An arginine jutting from a helix is the most distinctive feature of the site studied here, on an archaeal HTH asnC-type domain-containing protein. Nearby lie a run of leucines and strands bearing aromatic side chains. The starting design, a 63-residue minibinder, met this surface mainly with its first and third helices.

Target: MSELDETNKEILRLLCEDSRYQYTQIQKLLKKRGHSLTREAVEYRVKRMLENGTIQKFAMITDPEKLGYHLCAHITIQIADPDRCDEIGRWLASLPNTAYVHAAASLFDIGARIFFTDTRDLLSFLETLKKDSRIKSFTFDLIRKTYKVGPISPP

Starting binder: MTKEEIEELVDNAFEKIRTEGMSRPEARAFVDRRIEKVKENDDSAISRLAIRILEQLAELVPD

Structure prediction before any mutation:
Amino acid sequence: MSELDETNKEILRLLCEDSRYQYTQIQKLLKKRGHSLTREAVEYRVKRMLENGTIQKFAMITDPEKLGYHLCAHITIQIADPDRCDEIGRWLASLPNTAYVHAAASLFDIGARIFFTDTRDLLSFLETLKKDSRIKSFTFDLIRKTYKVGPISPP
Amino acid sequence: MTKEEIEELVDNAFEKIRTEGMSRPEARAFVDRRIEKVKENDDSAISRLAIRILEQLAELVPD
Repeated sequence: MSELDETNKEILRLLCEDSRYQYTQIQKLLKKRGHSLTREAVEYRVKRMLENGTIQKFAMITDPEKLGYHLCAHITIQIADPDRCDEIGRWLASLPNTAYVHAAASLFDIGARIFFTDTRDLLSFLETLKKDSRIKSFTFDLIRKTYKVGPISPP
Repeated sequence: MTKEEIEELVDNAFEKIRTEGMSRPEARAFVDRRIEKVKENDDSAISRLAIRILEQLAELVPD
């Protein structure tokens, strides 16, 4: 049961729609899709996927504007010393206003999506990057519209 | 210009664009005047970052 079988894929698709579905609701929906399980079996499969890391965590998706975030930037960073890339990636990931951070296999080393309350907040952050000797250079683009924020479902 | 004056100029521009219902051409003209003011009065590292922000603010206005 640790491998991702078709039943677990359907559970994941349902949880991508609404992760607050009760196990009995998931059971009923699975039956309509050709998967007959008890509520207890559904619960066991979800717990196993949490334990093995298939599901990393349950969290909410919010509207950043309603949280007071009025600016969003995509920031790309080139690291001066490649051995220091993980330091910067982990630091950015620790910030509560970072939505996503990745190390790239391309011309830049790190990309991040970061939210800011206003231009003072943004400017202060950019100054921090400018002063950081581990950072060779960076660029940023203000995001004018976001069409989708995860999650992704099984193919 | 002082750092505080630059910060206030950028923040004021963002707030007006966000709240006053400017068209994109109006926002572009508004921003361009602010960019010129910064360029004429300061050439610091913070002023150059501020100009980079200002250059993008008008594009946040919906068509």

All structures and rankings here come from prediction, and no affinity was measured. Each variant was compared with its parent, the best design up to that point. Residues numbered up to 63 below belong to the binder, and those with higher numbers to the target.

## Variant 1: F14L + L49I

In the binder's first helix, F14 rested against the target's H70, L71 and T119. In the third, L49 lay on L126 and E127.

The variant ranked lower, and the starting design remained the parent. L14 kept L71 and T119 but no longer reached H70, while the neighbouring R18 lost both H70 and its salt bridge to E65. I49 shifted onto L123, L126 and K130. Removing the aromatic ring may have loosened one end of the interface, although either substitution could have been responsible.

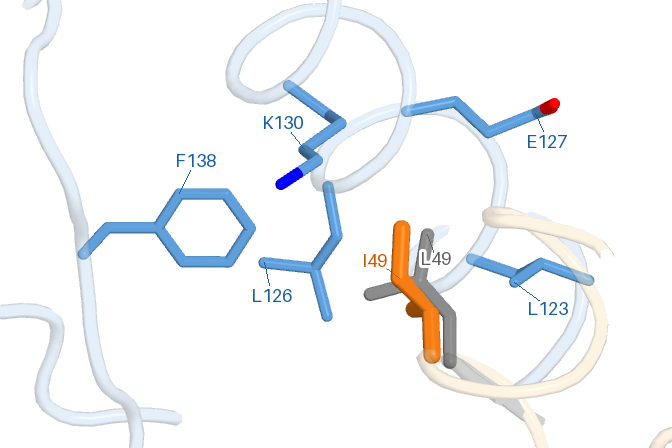
L49I near target L123, L126, E127, K130 and F138, with the old side chain in gray, the new one in orange and the target's residues in blue. Dashes in these pictures mark polar contacts in a single prediction; some don't hold up in repeat predictions, and the text doesn't count them.

## Variant 2: D11E

D11, in the first helix, made a backbone hydrogen bond with T119 and sat near the like charge of D118.

This variant came out ahead in the prediction and became the parent. E11 kept the backbone bond, added hydrogen bonds to the main chain and side chain of T119, and leaned on R120. It was still close to D118. The extra methylene probably let the carboxylate reach partners that the shorter aspartate could not.

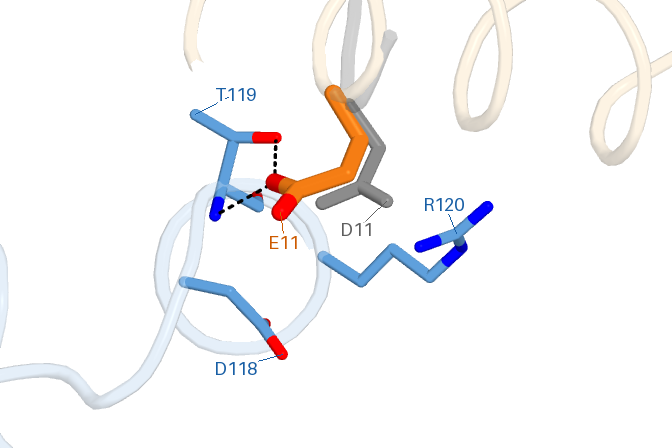
D11E beside target D118, T119 and R120.

## Variant 3: A45D + I53V

Both positions lie in the third helix. A45 had no lasting contact, whereas I53 sat among L122, L123, L126 and F140.

The pair ranked higher and was carried forward. D45 now lay against K130, and V53 kept only L122 and F140. Nearby, I46 gained L123 and Q56 gained D141. A smaller side chain at 53 may have let the helix settle differently, and an acid suits the neighbourhood of a lysine, but neither substitution was tested alone.

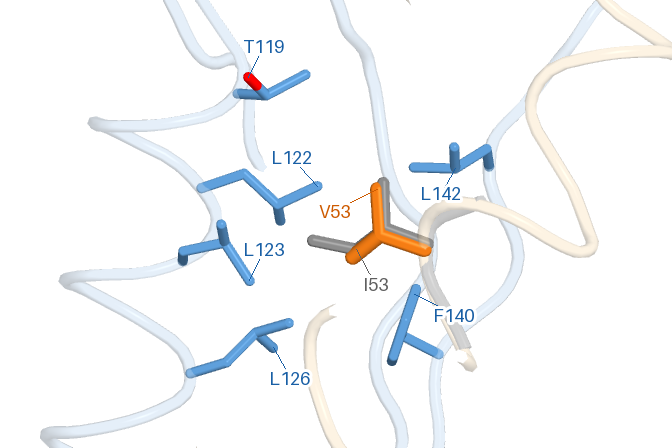
I53V among target T119, L122, L123, L126, F140 and L142.

## Variant 4: S47A

S47, also in the third helix, had no persistent partner on the target.

The ranking was essentially unchanged, so the parent stayed. A47 made no steady contact either, which suggests that the hydroxyl mattered little to the interface.

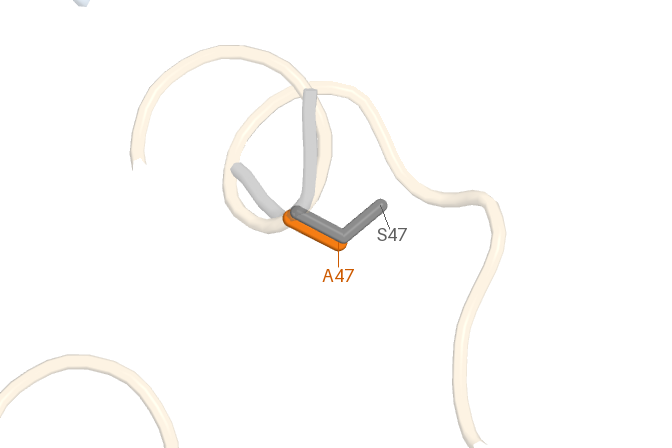
S47A, with no target residue close enough to be drawn.

## Variant 5: E11L + L49K + L57F

E11 was hydrogen-bonded to T119. In the third helix, L49 lay against L126, E127 and F138, and L57 only grazed L142.

The variant came out far behind in the prediction and was dropped. No reliable binding arrangement emerged, so its contacts could not be read. Leucine cannot make glutamate's side-chain hydrogen bonds, lysine brings charge to a largely nonpolar patch, and phenylalanine needs more room. Any of these could have contributed.

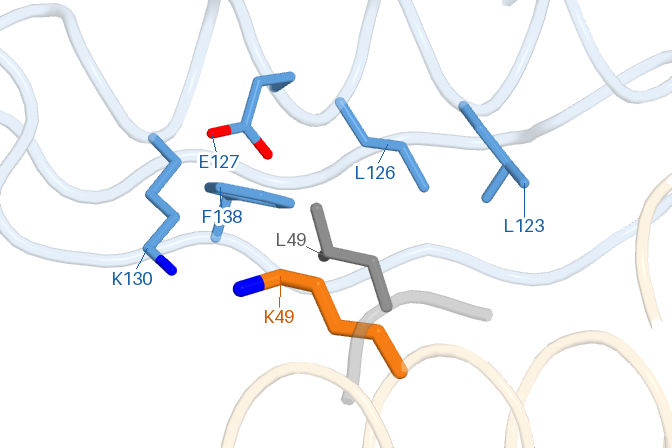
L49K with target L123, L126, E127, K130 and F138.

## Variant 6: K3Y

Near the start of the first helix, K3 formed a salt bridge with E127.

With tyrosine there, the design ranked lower and the parent was retained. Y3 still lay against E127 and hydrogen-bonded to it, but a neutral hydroxyl had replaced the positive charge. The ion pair was probably worth more than the ring's added packing.

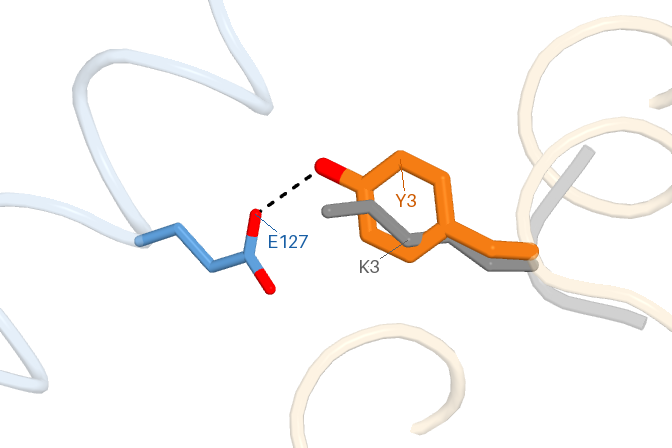
K3Y next to target E127.

## Variant 7: F14S + Q56Y

F14 covered H70, L71 and T119. Q56, in the third helix, hydrogen-bonded to the backbone of F140 and L142 and lay along those residues and D141.

This combination fell behind the parent and was set aside. S14 only brushed T119, and R18 again came away from H70. Y56 kept the bond to F140 and gained one to D141, but lost the bond to L142. Either the lost packing at 14 or the altered bonding at 56 could explain the decline.

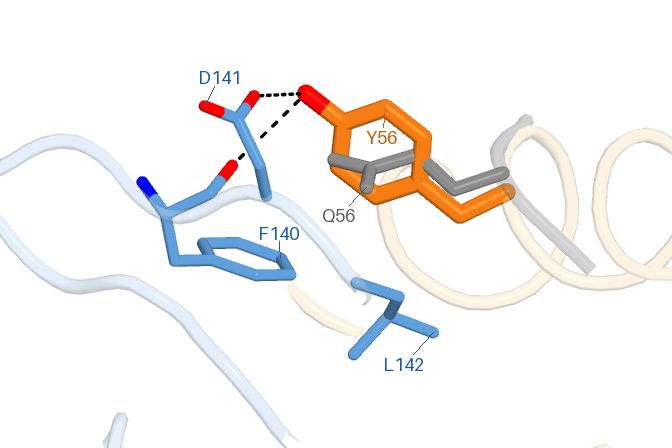
Q56Y along target F140, D141 and L142.

## Variant 8: E7L + R52E + L60M

In this parent, E7 of the first helix sat near the like charge of E127. R52 of the third helix rested on F140, and L60, in the loop beyond, touched L142 and R144.

The variant ranked higher, and all three substitutions passed into the new parent. L7 settled against L123 and R120, E52 stayed on F140, and M60 lay on I143 and R144. V53 also regained L123. Exchanging a likely repulsion for nonpolar packing at 7 is an attractive explanation, but the contributions could not be separated.

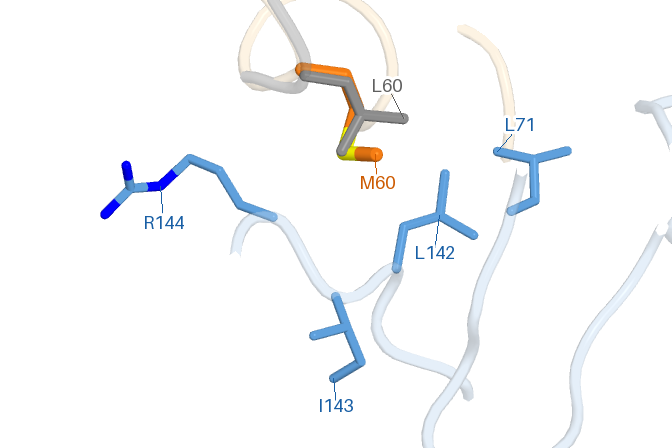
L60M near target L71, L142, I143 and R144.

## Variant 9: K3L + I46N + E59Y

K3 was paired with E127. In the third helix, I46 lay over L123 and E127, while E59 scarcely reached R144.

The prediction placed this variant behind the parent, which was kept. Neither L3 nor N46 held a steady contact, and Y59 was as marginal as the glutamate had been. A salt bridge and a nonpolar contact had gone with nothing in return, which probably accounts for the result. The loss at 3 echoed K3Y.

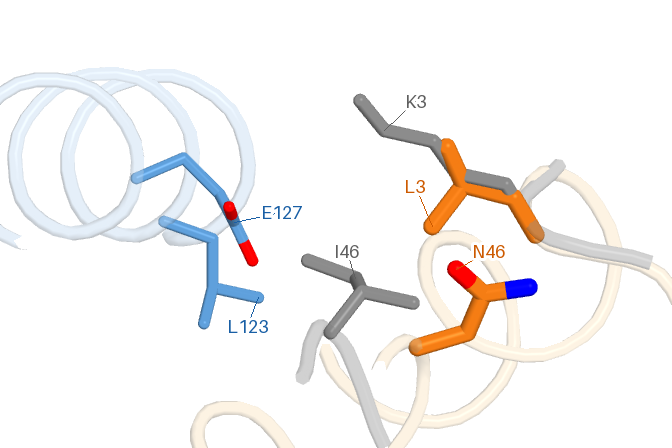
I46N and K3L with target L123 and E127.

## Variant 10: S47A

S47 still had no steady contact when the same substitution was made in the newer parent.

Once more the two designs ranked about level, and serine stayed. A47 did not engage the target, so the intervening substitutions had apparently given this position no new role.

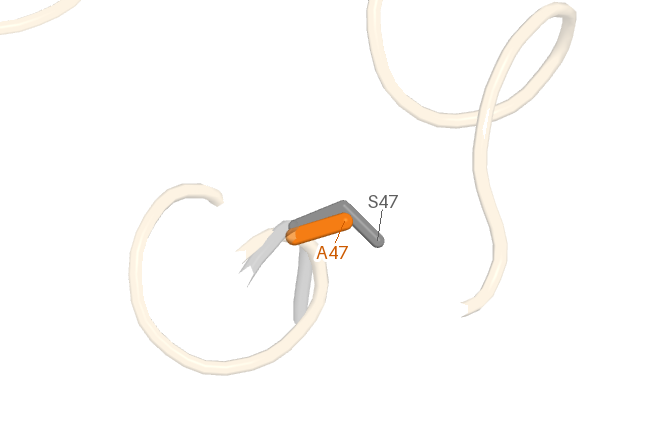
S47A, without any target residue near enough to show.

## Variant 11: Q56W + E59Y

Q56 was bonded to the target's backbone at F140 and L142, and E59 made only glancing contact with R144.

The variant ranked lower and was not taken forward. W56 lay on F140, D141 and L142 but made neither hydrogen bond, and Y59 remained peripheral. E11 also exchanged its side-chain bonds to T119 for a salt bridge with R120. Glutamine's amide can both donate and accept hydrogen bonds, which probably suits exposed strand backbone better than an aromatic ring does. Both aromatic replacements at 56, however, came with another substitution.

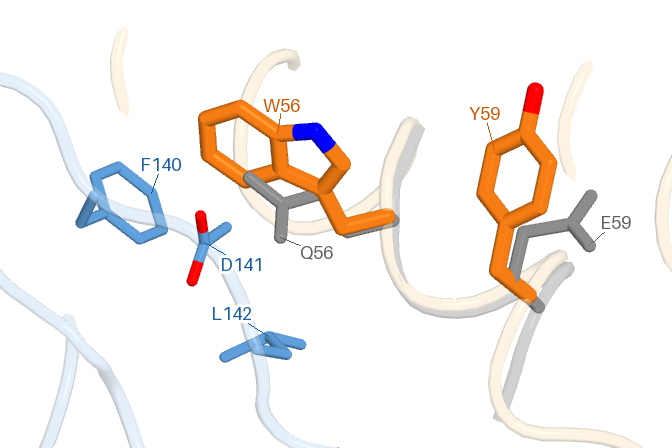
Q56W and E59Y with target F140, D141 and L142.

## Variant 12: E36R

E36, in the second helix, had no regular contact with the target.

Reversing its charge left the ranking much as it was, and the parent stood. R36 found no partner either, so the charge was probably too remote to matter.

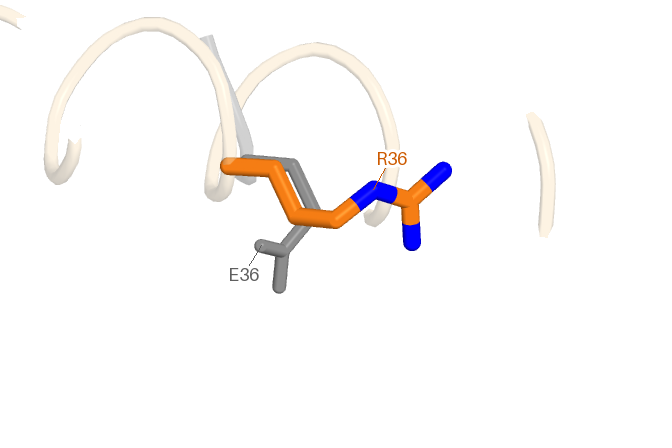
E36R, with no target residue within drawing range.

## Variant 13: V10H

V10, in the first helix, nestled against T119 and L123.

This single substitution ranked far lower, leaving the parent in place. The binder adopted a different pose, in which H10 had no stable contact. The larger, more polar imidazole probably could not fit where valine had sat.

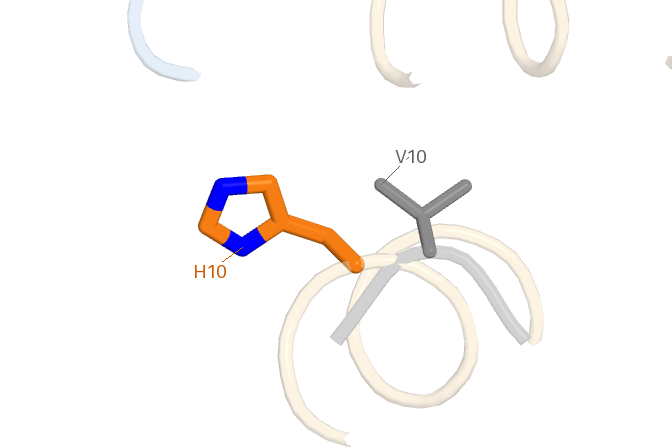
V10H, with the old binder laid onto the new pose and no target residue close enough to be drawn.

## Variant 14: E20A

E20, late in the first helix, did not engage the target in any lasting way.

The variant came out about even with the parent and was not adopted. A20 likewise had no partner, so the trimmed side chain seems to have been dispensable to the interface.

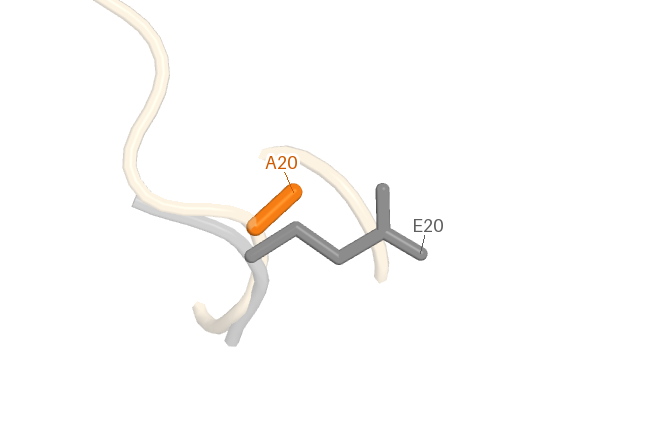
E20A, with no target residue near enough to appear.

## Variant 15: E4M + L49Q + A50V

E4, in the first helix, formed a salt bridge with R120. In the third, L49 lay on L126 and E127, and A50 just reached L123.

Together these substitutions came out far behind in the prediction, and the parent was kept. M4 hardly met R120, Q49 lay on L123 and L126, and V50 pressed on L123. Meanwhile, V10 and I46 lost L123, and L7 lost R120. The larger valine may have displaced its neighbours, but the missing salt bridge and a polar amide among leucines are also plausible causes.

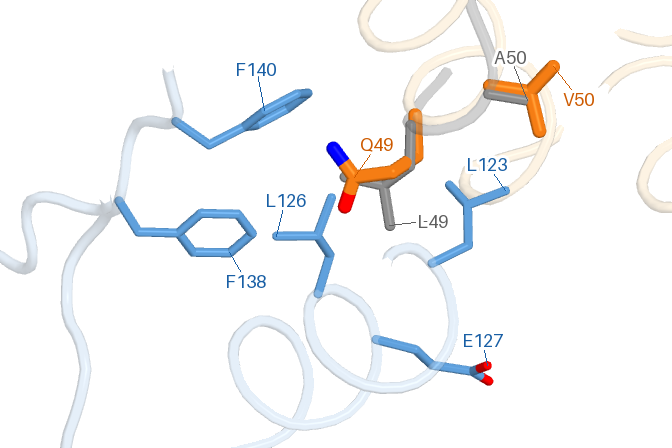
L49Q and A50V with target L123, L126, E127, F138 and F140.

## Variant 16: E8D

E8, a turn along from E4, also formed a salt bridge with R120.

Shortening it made no appreciable difference to the ranking, and glutamate was retained. D8 preserved the salt bridge, probably because the long, flexible arginine could meet either acid.

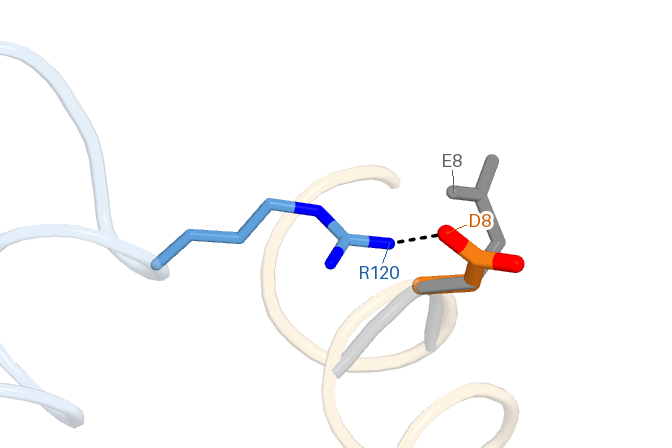
E8D beside target R120.

## Variant 17: D32A

D32, in the second helix, had no consistent target contact.

The variant ranked alongside the parent, which remained unchanged. A32 also stayed clear of the target, consistent with this position having little part in the interface.

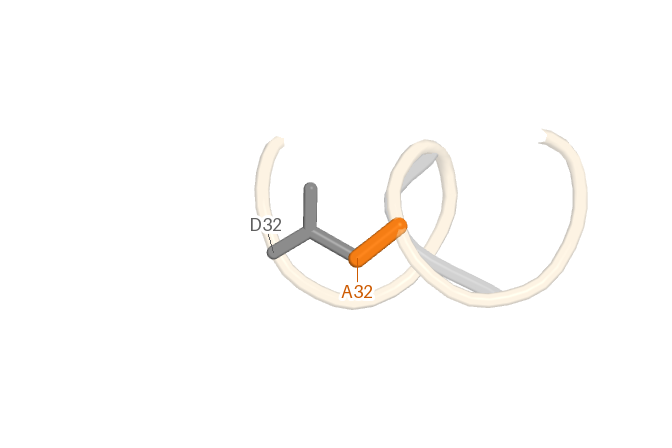
D32A, with no target residue close enough to show.

## The resulting design

The best design was variant 8, carrying E7L + D11E + A45D + R52E + I53V + L60M. It ranked far higher than the starting design, and its interface was predicted with confidence.

Final binder: MTKEEILELVENAFEKIRTEGMSRPEARAFVDRRIEKVKENDDSDISRLAIEVLEQLAEMVPD

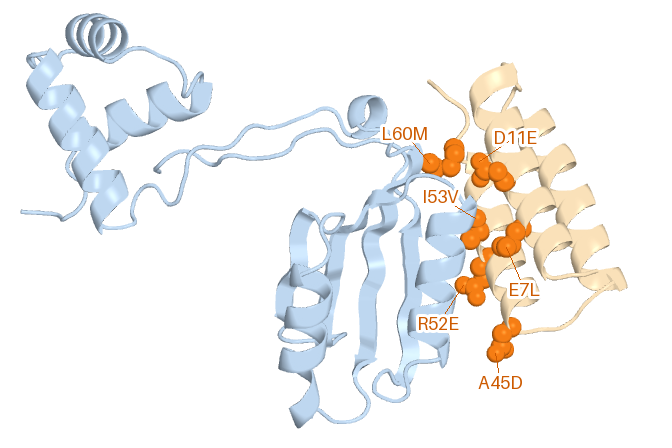
The whole final complex, with the target in pale blue, the binder in pale orange and the side chains that differ from the start as orange spheres.

The predictions favor a nonpolar centre over the target's L122, L123, L126 and F140, supplied by the binder's L7, V10, I46, L49 and V53. Position 10 appears to need a compact side chain, and histidine there was particularly costly. Variants with polar residues at 46 or 49, or without F14's ring against H70 and L71, also ranked lower, though always in combination with other substitutions.

Around that centre, the predictions favor matched polar groups: glutamate at 11 to reach T119, lysine at 3 for E127, and acids at 4 and 8 facing R120, with either length tolerated at 8. Glutamine at 56 appears suited to the backbone of F140 and L142. Trading these salt bridges and hydrogen bonds for nonpolar or aromatic bulk is best avoided, while the substitutions tried away from the interface, at 20, 32, 36 and 47, offered no predicted gain.